# Nanobody mutations at a steroid Delta-isomerase interface

The target was steroid Delta-isomerase from Polymorphobacter sp.

Target sequence: MLDIEKMTAAVHAYVEGFAKGDPSIIANLFAEDATVEDPIGSPIRHGRAAIHAFYTESMQTGAKLTINGPIRVGADHAAFAFSVNLHFGGSDKHVDVIDTFRFNDNNEITEMRAFWGPGNMHGF

Starting nanobody, numbered sequentially: QVQLVESGGALVQPGGSLRLSCAASGFTLRGSYVRWYRQAPGKEREWVAGMFVVFDYPSYEDSVKGRFTISRDDARNTVYLQMNSLKPEDTAVYYCNVETKGSYWGQGTQVTVSS

All structures and binding effects were computed, and none was tested experimentally.

## Trial 1

The starting nanobody, the first template, received p.Arg30His/p.Phe55Leu. Arg30 had formed a salt bridge with target Glu57, and Phe55, in CDR2, had contacted target Asp38, Pro39, Phe54 and Trp116. The model suggested much lower affinity, so both mutations were discarded. No reliable pose emerged, possibly because a charge pair and an aromatic ring were removed together.

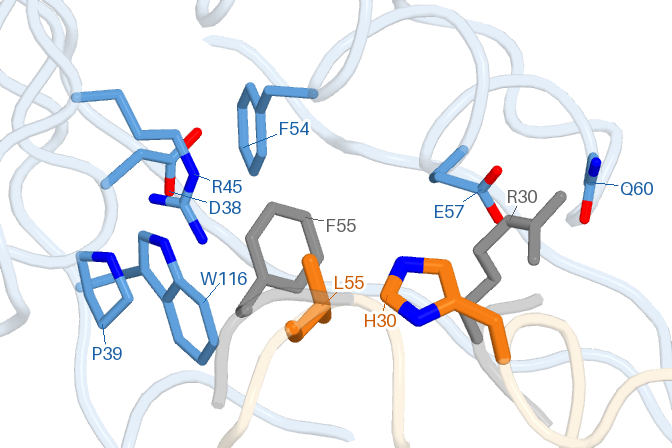
Mutations p.Arg30His/p.Phe55Leu near target Glu57 and Trp116, with old side chains gray, new ones orange and target residues blue. Here and below, any dashes link polar atoms that lie close in one sampled model; the discussion ignores those that don't recur across predictions.

## Trial 2

Next came p.Gly31His/p.Phe55Ile, altering the same ring and a CDR1 glycine that grazed target Glu57, Gln60, Thr61 and Phe88. The variant was predicted to bind far more loosely than the template. Its placement was uncertain; branched isoleucine may have fitted the target's aromatic patch poorly.

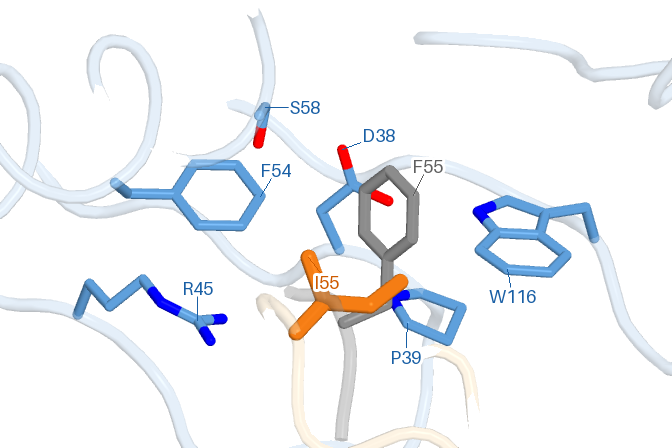
Mutation p.Phe55Ile near target Phe54 and Trp116.

## Trial 3

In p.Phe55Gly/p.Tyr57Leu, Phe55 changed alongside Tyr57, which had covered target Pro39, Trp116, Gly117 and Pro118. The modeled complex was much looser. It lacked a dependable pose, plausibly because glycine left the space against target Phe54 and Trp116 empty.

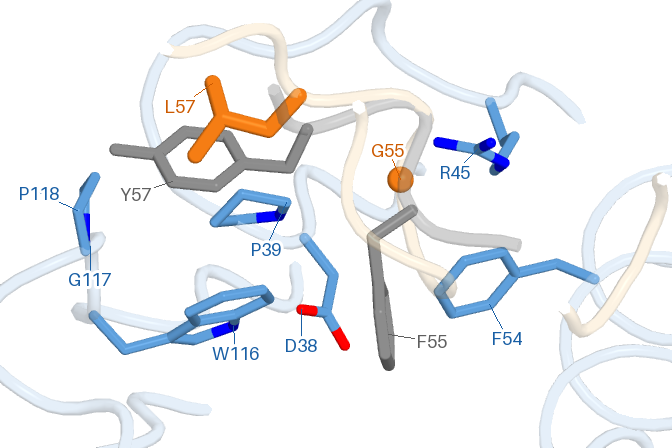
Mutations p.Phe55Gly/p.Tyr57Leu near target Trp116 and Pro118.

## Trial 4

The pair p.Phe55Leu/p.Ser103Ala revisited Phe55 and altered a CDR3 serine that skimmed target Gly89. Predicted affinity fell sharply, again without a credible pose. Leucine at 55 had now fared badly with two different partners, implicating loss of the ring.

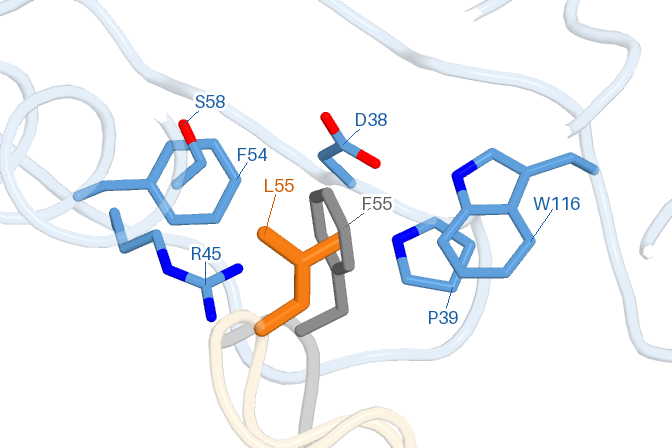
Mutation p.Phe55Leu near target Pro39 and Phe54.

## Trial 5

Both positions in p.Thr100Ile/p.Lys101Leu lay in CDR3. Thr100 had lightly touched target His87, Phe88 and Gly89, and Lys101 only Gly89. The result was a far weaker predicted binder with no settled pose. Those sparse contacts did not explain the loss.

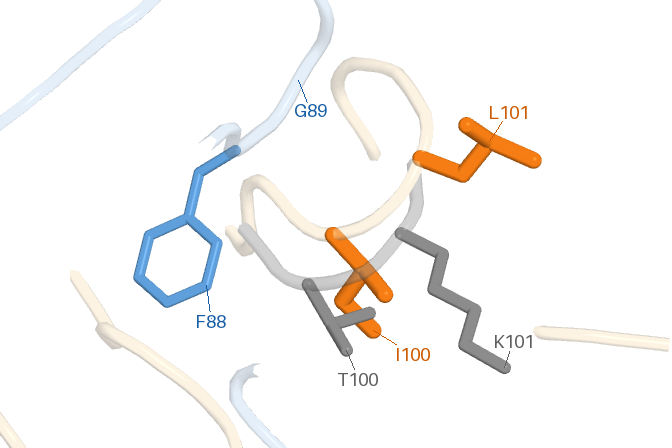
Mutations p.Thr100Ile/p.Lys101Leu overlaid on the template's pose near target Phe88 and Gly89.

## Trial 6

The combination p.Phe55Tyr/p.Tyr57Leu/p.Gly102Asp changed both CDR2 residues flanking target Trp116, plus a glycine at the fringe of target Gly89. The complex was predicted to be tighter, and this variant became the template.

Tyr55 kept all of phenylalanine's partners, Leu57 retained target Trp116 and Pro118, and Asp102 remained peripheral. Binder Glu99 gained packing against target Gly89. No single mutation could be credited, but leucine at 57 was apparently acceptable when 55 stayed aromatic.

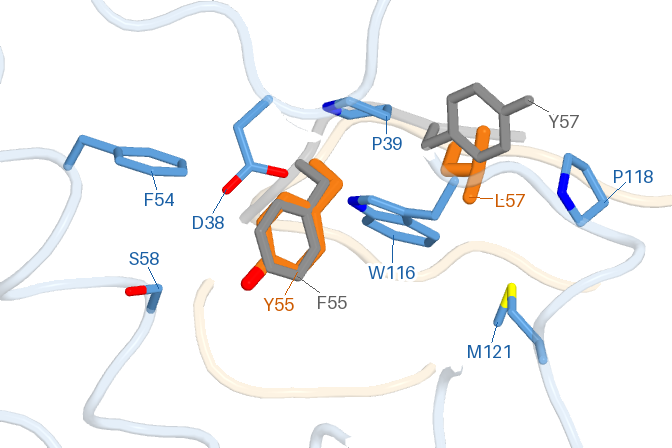
Mutations p.Phe55Tyr/p.Tyr57Leu near target Phe54, Trp116 and Pro118.

## Trial 7

In p.Val54Lys/p.Ser103Leu, the valine had rested against target helix residues Phe54, Glu57 and Ser58, while the serine had brushed target Gly89. The model indicated much lower affinity and could not place the binder reliably. Despite the nearby glutamate, a long, charged lysine may have been unsuited to valine's compact site.

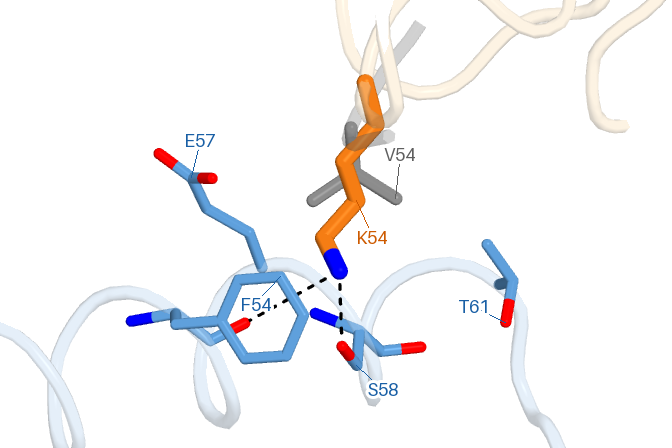
Mutation p.Val54Lys near target Phe54, Glu57 and Ser58.

## Trial 8

The mutations p.Arg30His/p.Phe52Trp/p.Pro58Ala were evaluated together. Arg30 had paired with target Glu57, and Pro58 had grazed target Pro118. Phe52 had contacted a largely hydrophobic target surface comprising Thr61, Leu86, Phe88, Trp116, Met121 and Phe124. Predicted binding was far looser.

His30 still touched Glu57 but lacked the salt bridge, Trp52 exchanged target Phe88 for Val95, and Ala58 made no stable contact. The missing charge or the larger ring could have been responsible.

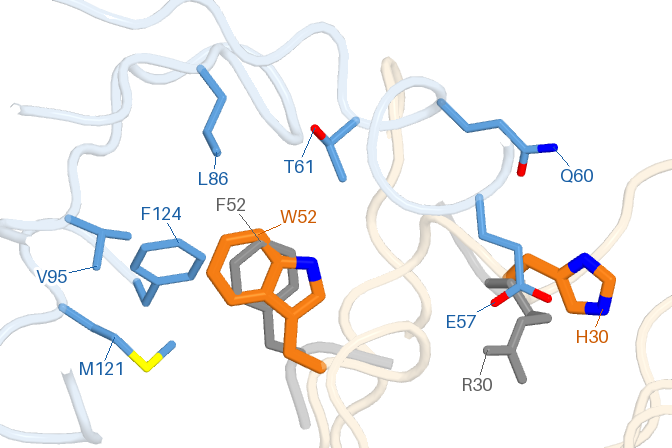
Mutations p.Arg30His/p.Phe52Trp near target Glu57, Leu86 and Val95.

## Trial 9

Three loops changed in p.Tyr33Ile/p.Leu57Ile/p.Glu99Gln. Tyr33 had contacted target Phe88, Met121 and Phe124, and Leu57 target Trp116 and Pro118. Glu99 had lain against target Phe88 and Gly89 and formed a salt bridge with Lys93. The modeled complex was about as tight as the template's, and the template was kept.

Ile33 traded target Met121 for Thr61, Ile57 added target Pro39, and neutral Gln99 kept only Phe88. Binder Arg35 no longer sat near the like-charged target Lys93, so gains and losses may have canceled.

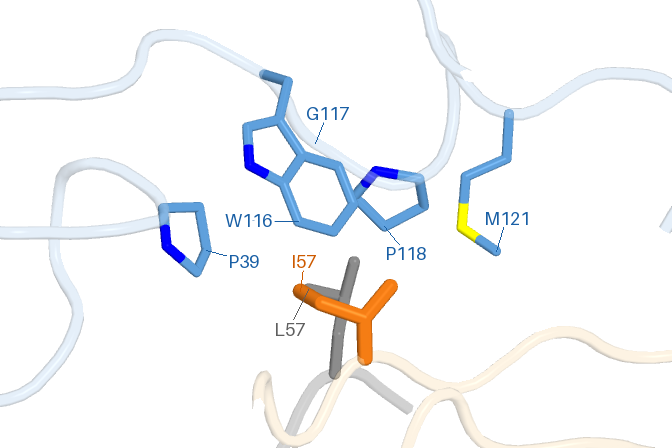
Mutation p.Leu57Ile near target Pro39, Trp116 and Pro118.

## Trial 10

With p.Tyr33Trp/p.Tyr55Phe, the ring facing target Phe88, Met121 and Phe124 grew, and the ring against target Phe54 and Trp116 lost its hydroxyl. Computed affinity dropped steeply, and no trustworthy pose was found. Because the starting design had accommodated Phe55, crowding by Trp33 was the likelier cause.

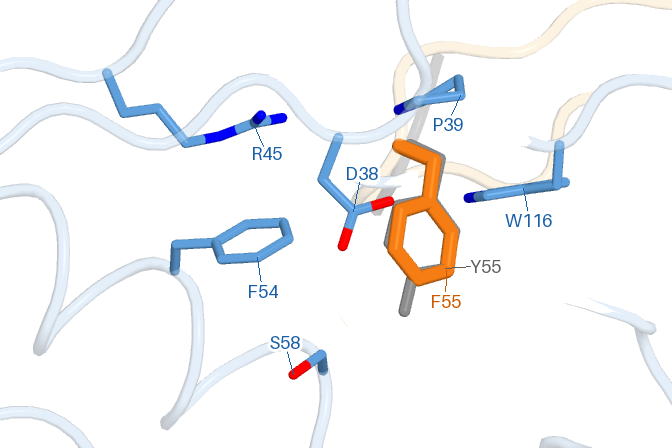
Mutation p.Tyr55Phe near target Asp38, Phe54 and Trp116.

## Trial 11

The next pair, p.Gly31Gln/p.Phe52Met, replaced the glycine near target Gln60 and the ring on the hydrophobic surface. The variant was expected to bind much more weakly. Gln31 hydrogen-bonded to Gln60, but Met52 retained only target Phe124, and binder Val54 and Glu99 also lost packing. Flexible methionine probably substituted poorly for a broad, flat ring.

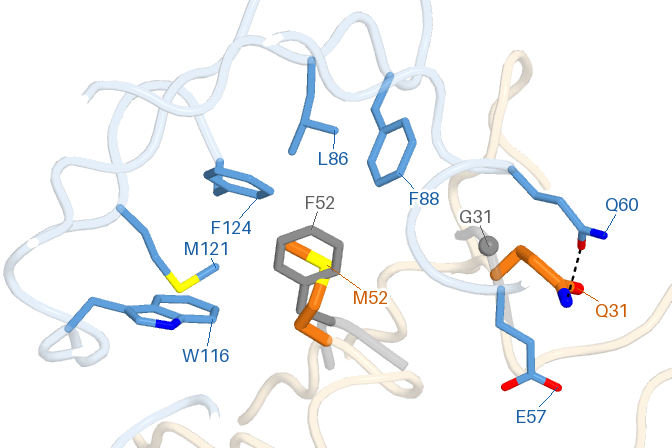
Mutations p.Gly31Gln/p.Phe52Met near target Gln60 and Phe124.

## Trial 12

In p.Tyr33Ala/p.Phe52Thr/p.Val54Leu, both rings contacting target Met121 and Phe124 were removed, and the valine against the target helix was enlarged. The predicted complex was far looser. The binder adopted another pose, with Ala33 on target Glu57, Thr52 on target Thr61 and Phe88, and Leu54 on target Asp38 and Phe54. The rings had presumably helped fix its orientation.

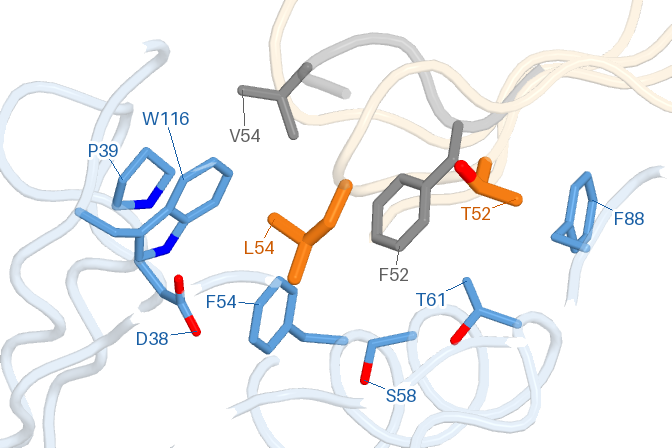
Mutations p.Phe52Thr/p.Val54Leu near target Phe54 and Thr61, with the template superposed on the variant's pose.

## Trial 13

The pair p.Gly31Arg/p.Phe52Arg placed positive charges at the lightly engaged Gly31 and the extensively packed Phe52. The model suggested far lower affinity and gave no convincing pose. Charge was probably costly against target Leu86, Met121 and Phe124.

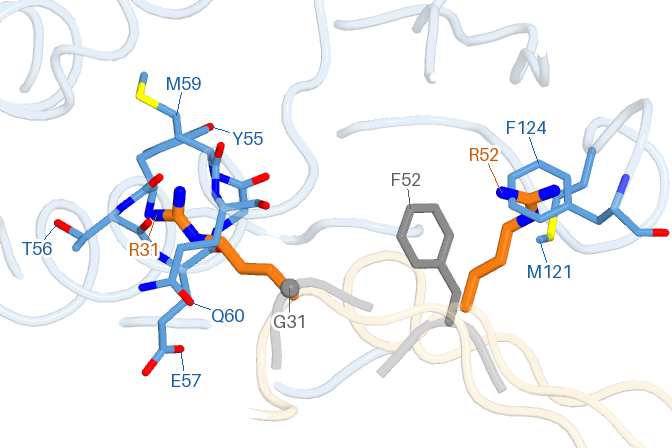
Mutations p.Gly31Arg/p.Phe52Arg overlaid on the template's pose near target Glu57, Met121 and Phe124.

## Trial 14

The same positions, beside target Gln60 and Leu86 respectively, were tested with p.Gly31Pro/p.Phe52Lys. This gave a much looser predicted binder whose position was unresolved. Lysine may likewise have mismatched the nonpolar surface, although proline's effect could not be separated.

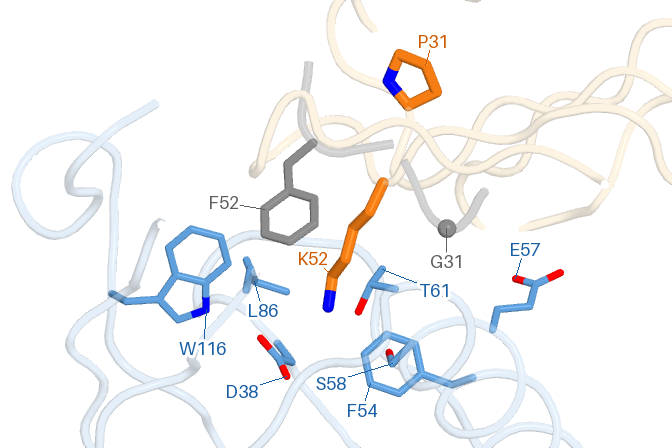
Mutations p.Gly31Pro/p.Phe52Lys near target Thr61, Leu86 and Trp116.

## Trial 15

In p.Gly31Pro/p.Glu99Asp, the glycine near target Gln60 and Thr61 changed together with the glutamate paired with target Lys93. The modeled complex was tighter, and the variant became the template.

Pro31 packed against Gln60 and Thr61, while the shorter Asp99 kept target Phe88 and Gly89 but lost the salt bridge. Binder Tyr55 gained target Ser58, and binder Ser59 gained target Pro118. Added packing or a stiffer CDR1 may have helped. Proline's acceptance here pointed to Lys52 as the problem in trial 14.

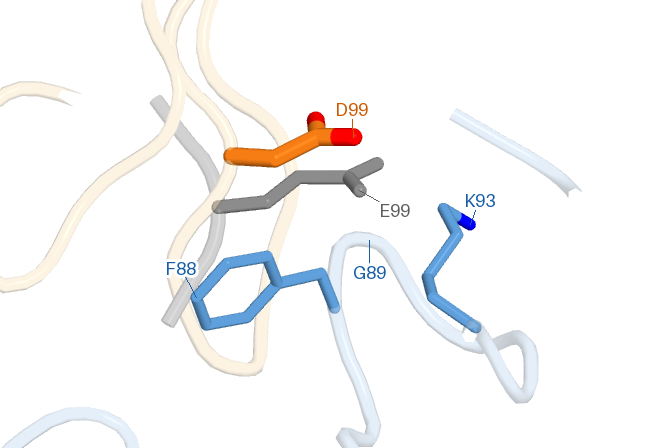
Mutation p.Glu99Asp near target Phe88, Gly89 and Lys93.

## Trial 16

The set p.Tyr33Phe/p.Phe52Leu/p.Thr100Leu altered both rings facing target Met121 and Phe124, plus a threonine whose backbone hydrogen-bonded to target Gly89. Predicted affinity declined, and the template was retained.

Phe33 and Leu100 preserved their predecessors' contacts, but Leu52 lost target Thr61, Leu86 and Phe88, and binder Arg30 and Pro31 lost packing. Leucine probably covered too little of the hydrophobic surface.

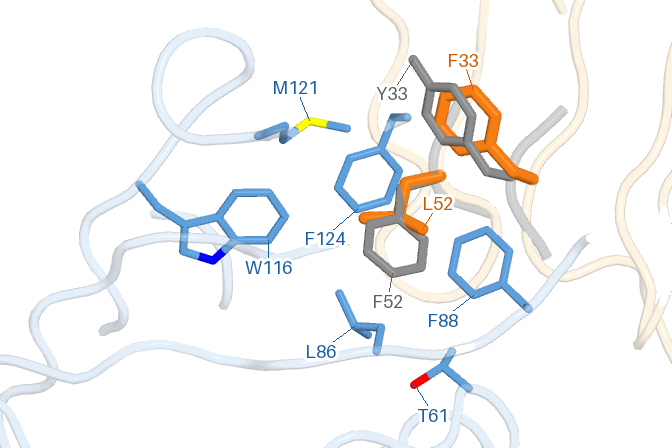
Mutations p.Tyr33Phe/p.Phe52Leu near target Leu86, Phe88 and Phe124.

## Trial 17

In p.Ser32Pro/p.Asp102Glu, the serine had made no consistent target contact, and the aspartate had just reached target Gly89. The variant was predicted to bind more tightly than the template and replaced it.

Pro32 packed against target Phe88, while Glu102 only skimmed target Gly89 and Gly90. Binder Asp99 formed a salt bridge with target Lys93, and binder Ser103 packed against Gly89. These gains seemingly outweighed the loss of Pro31's packing and of Phe52's contact with Phe88, although neither mutation was tested alone.

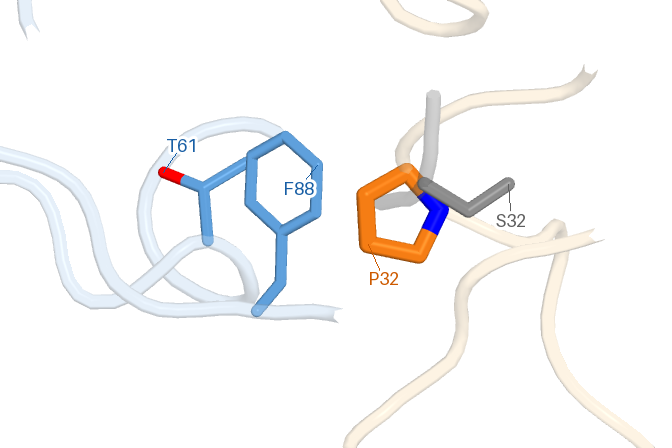
Mutation p.Ser32Pro near target Thr61 and Phe88.

## Final design and target preferences

The best design carried p.Gly31Pro/p.Ser32Pro/p.Phe55Tyr/p.Tyr57Leu/p.Glu99Asp/p.Gly102Glu. It had a confidently modeled interface and was predicted to bind far better than the starting nanobody.

Final sequence: QVQLVESGGALVQPGGSLRLSCAASGFTLRPPYVRWYRQAPGKEREWVAGMFVVYDLPSYEDSVKGRFTISRDDARNTVYLQMNSLKPEDTAVYYCNVDTKESYWGQGTQVTVSS

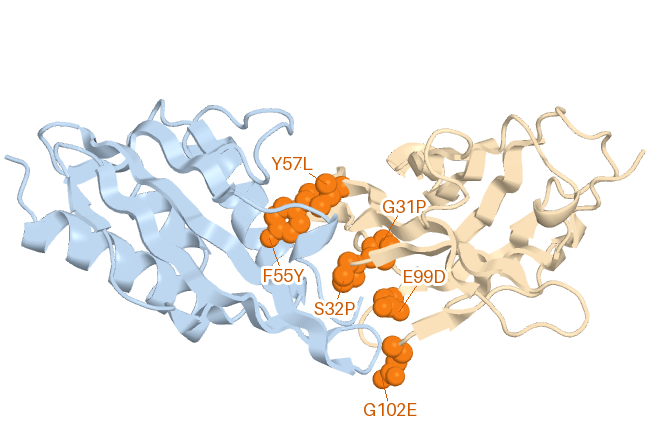
The final complex, with the target pale blue, the binder pale orange and side chains differing from the start as orange spheres.

The predictions favored an aromatic core: binder Phe52 against target Leu86, Trp116, Met121 and Phe124, tyrosine or phenylalanine at binder 55 against target Asp38, Pro39, Phe54 and Trp116, and binder Tyr33 against target Phe88, Met121 and Phe124. Around this core, they favored compact valine at binder 54, an aliphatic side chain at 57 and prolines at 31 and 32. Binder Arg30 and an acid at 99 complemented target Glu57 and Lys93, while the CDR3 backbone hydrogen-bonded to target Gly89 and Gly90.

Because mutations always came in groups, individual preferences remained inferences. The predictions argued most consistently against replacing binder Phe52 or removing the ring at 55, and more tentatively against histidine at 30, tryptophan at 33, larger residues at 54 and paired hydrophobic substitutions at 100 and 101.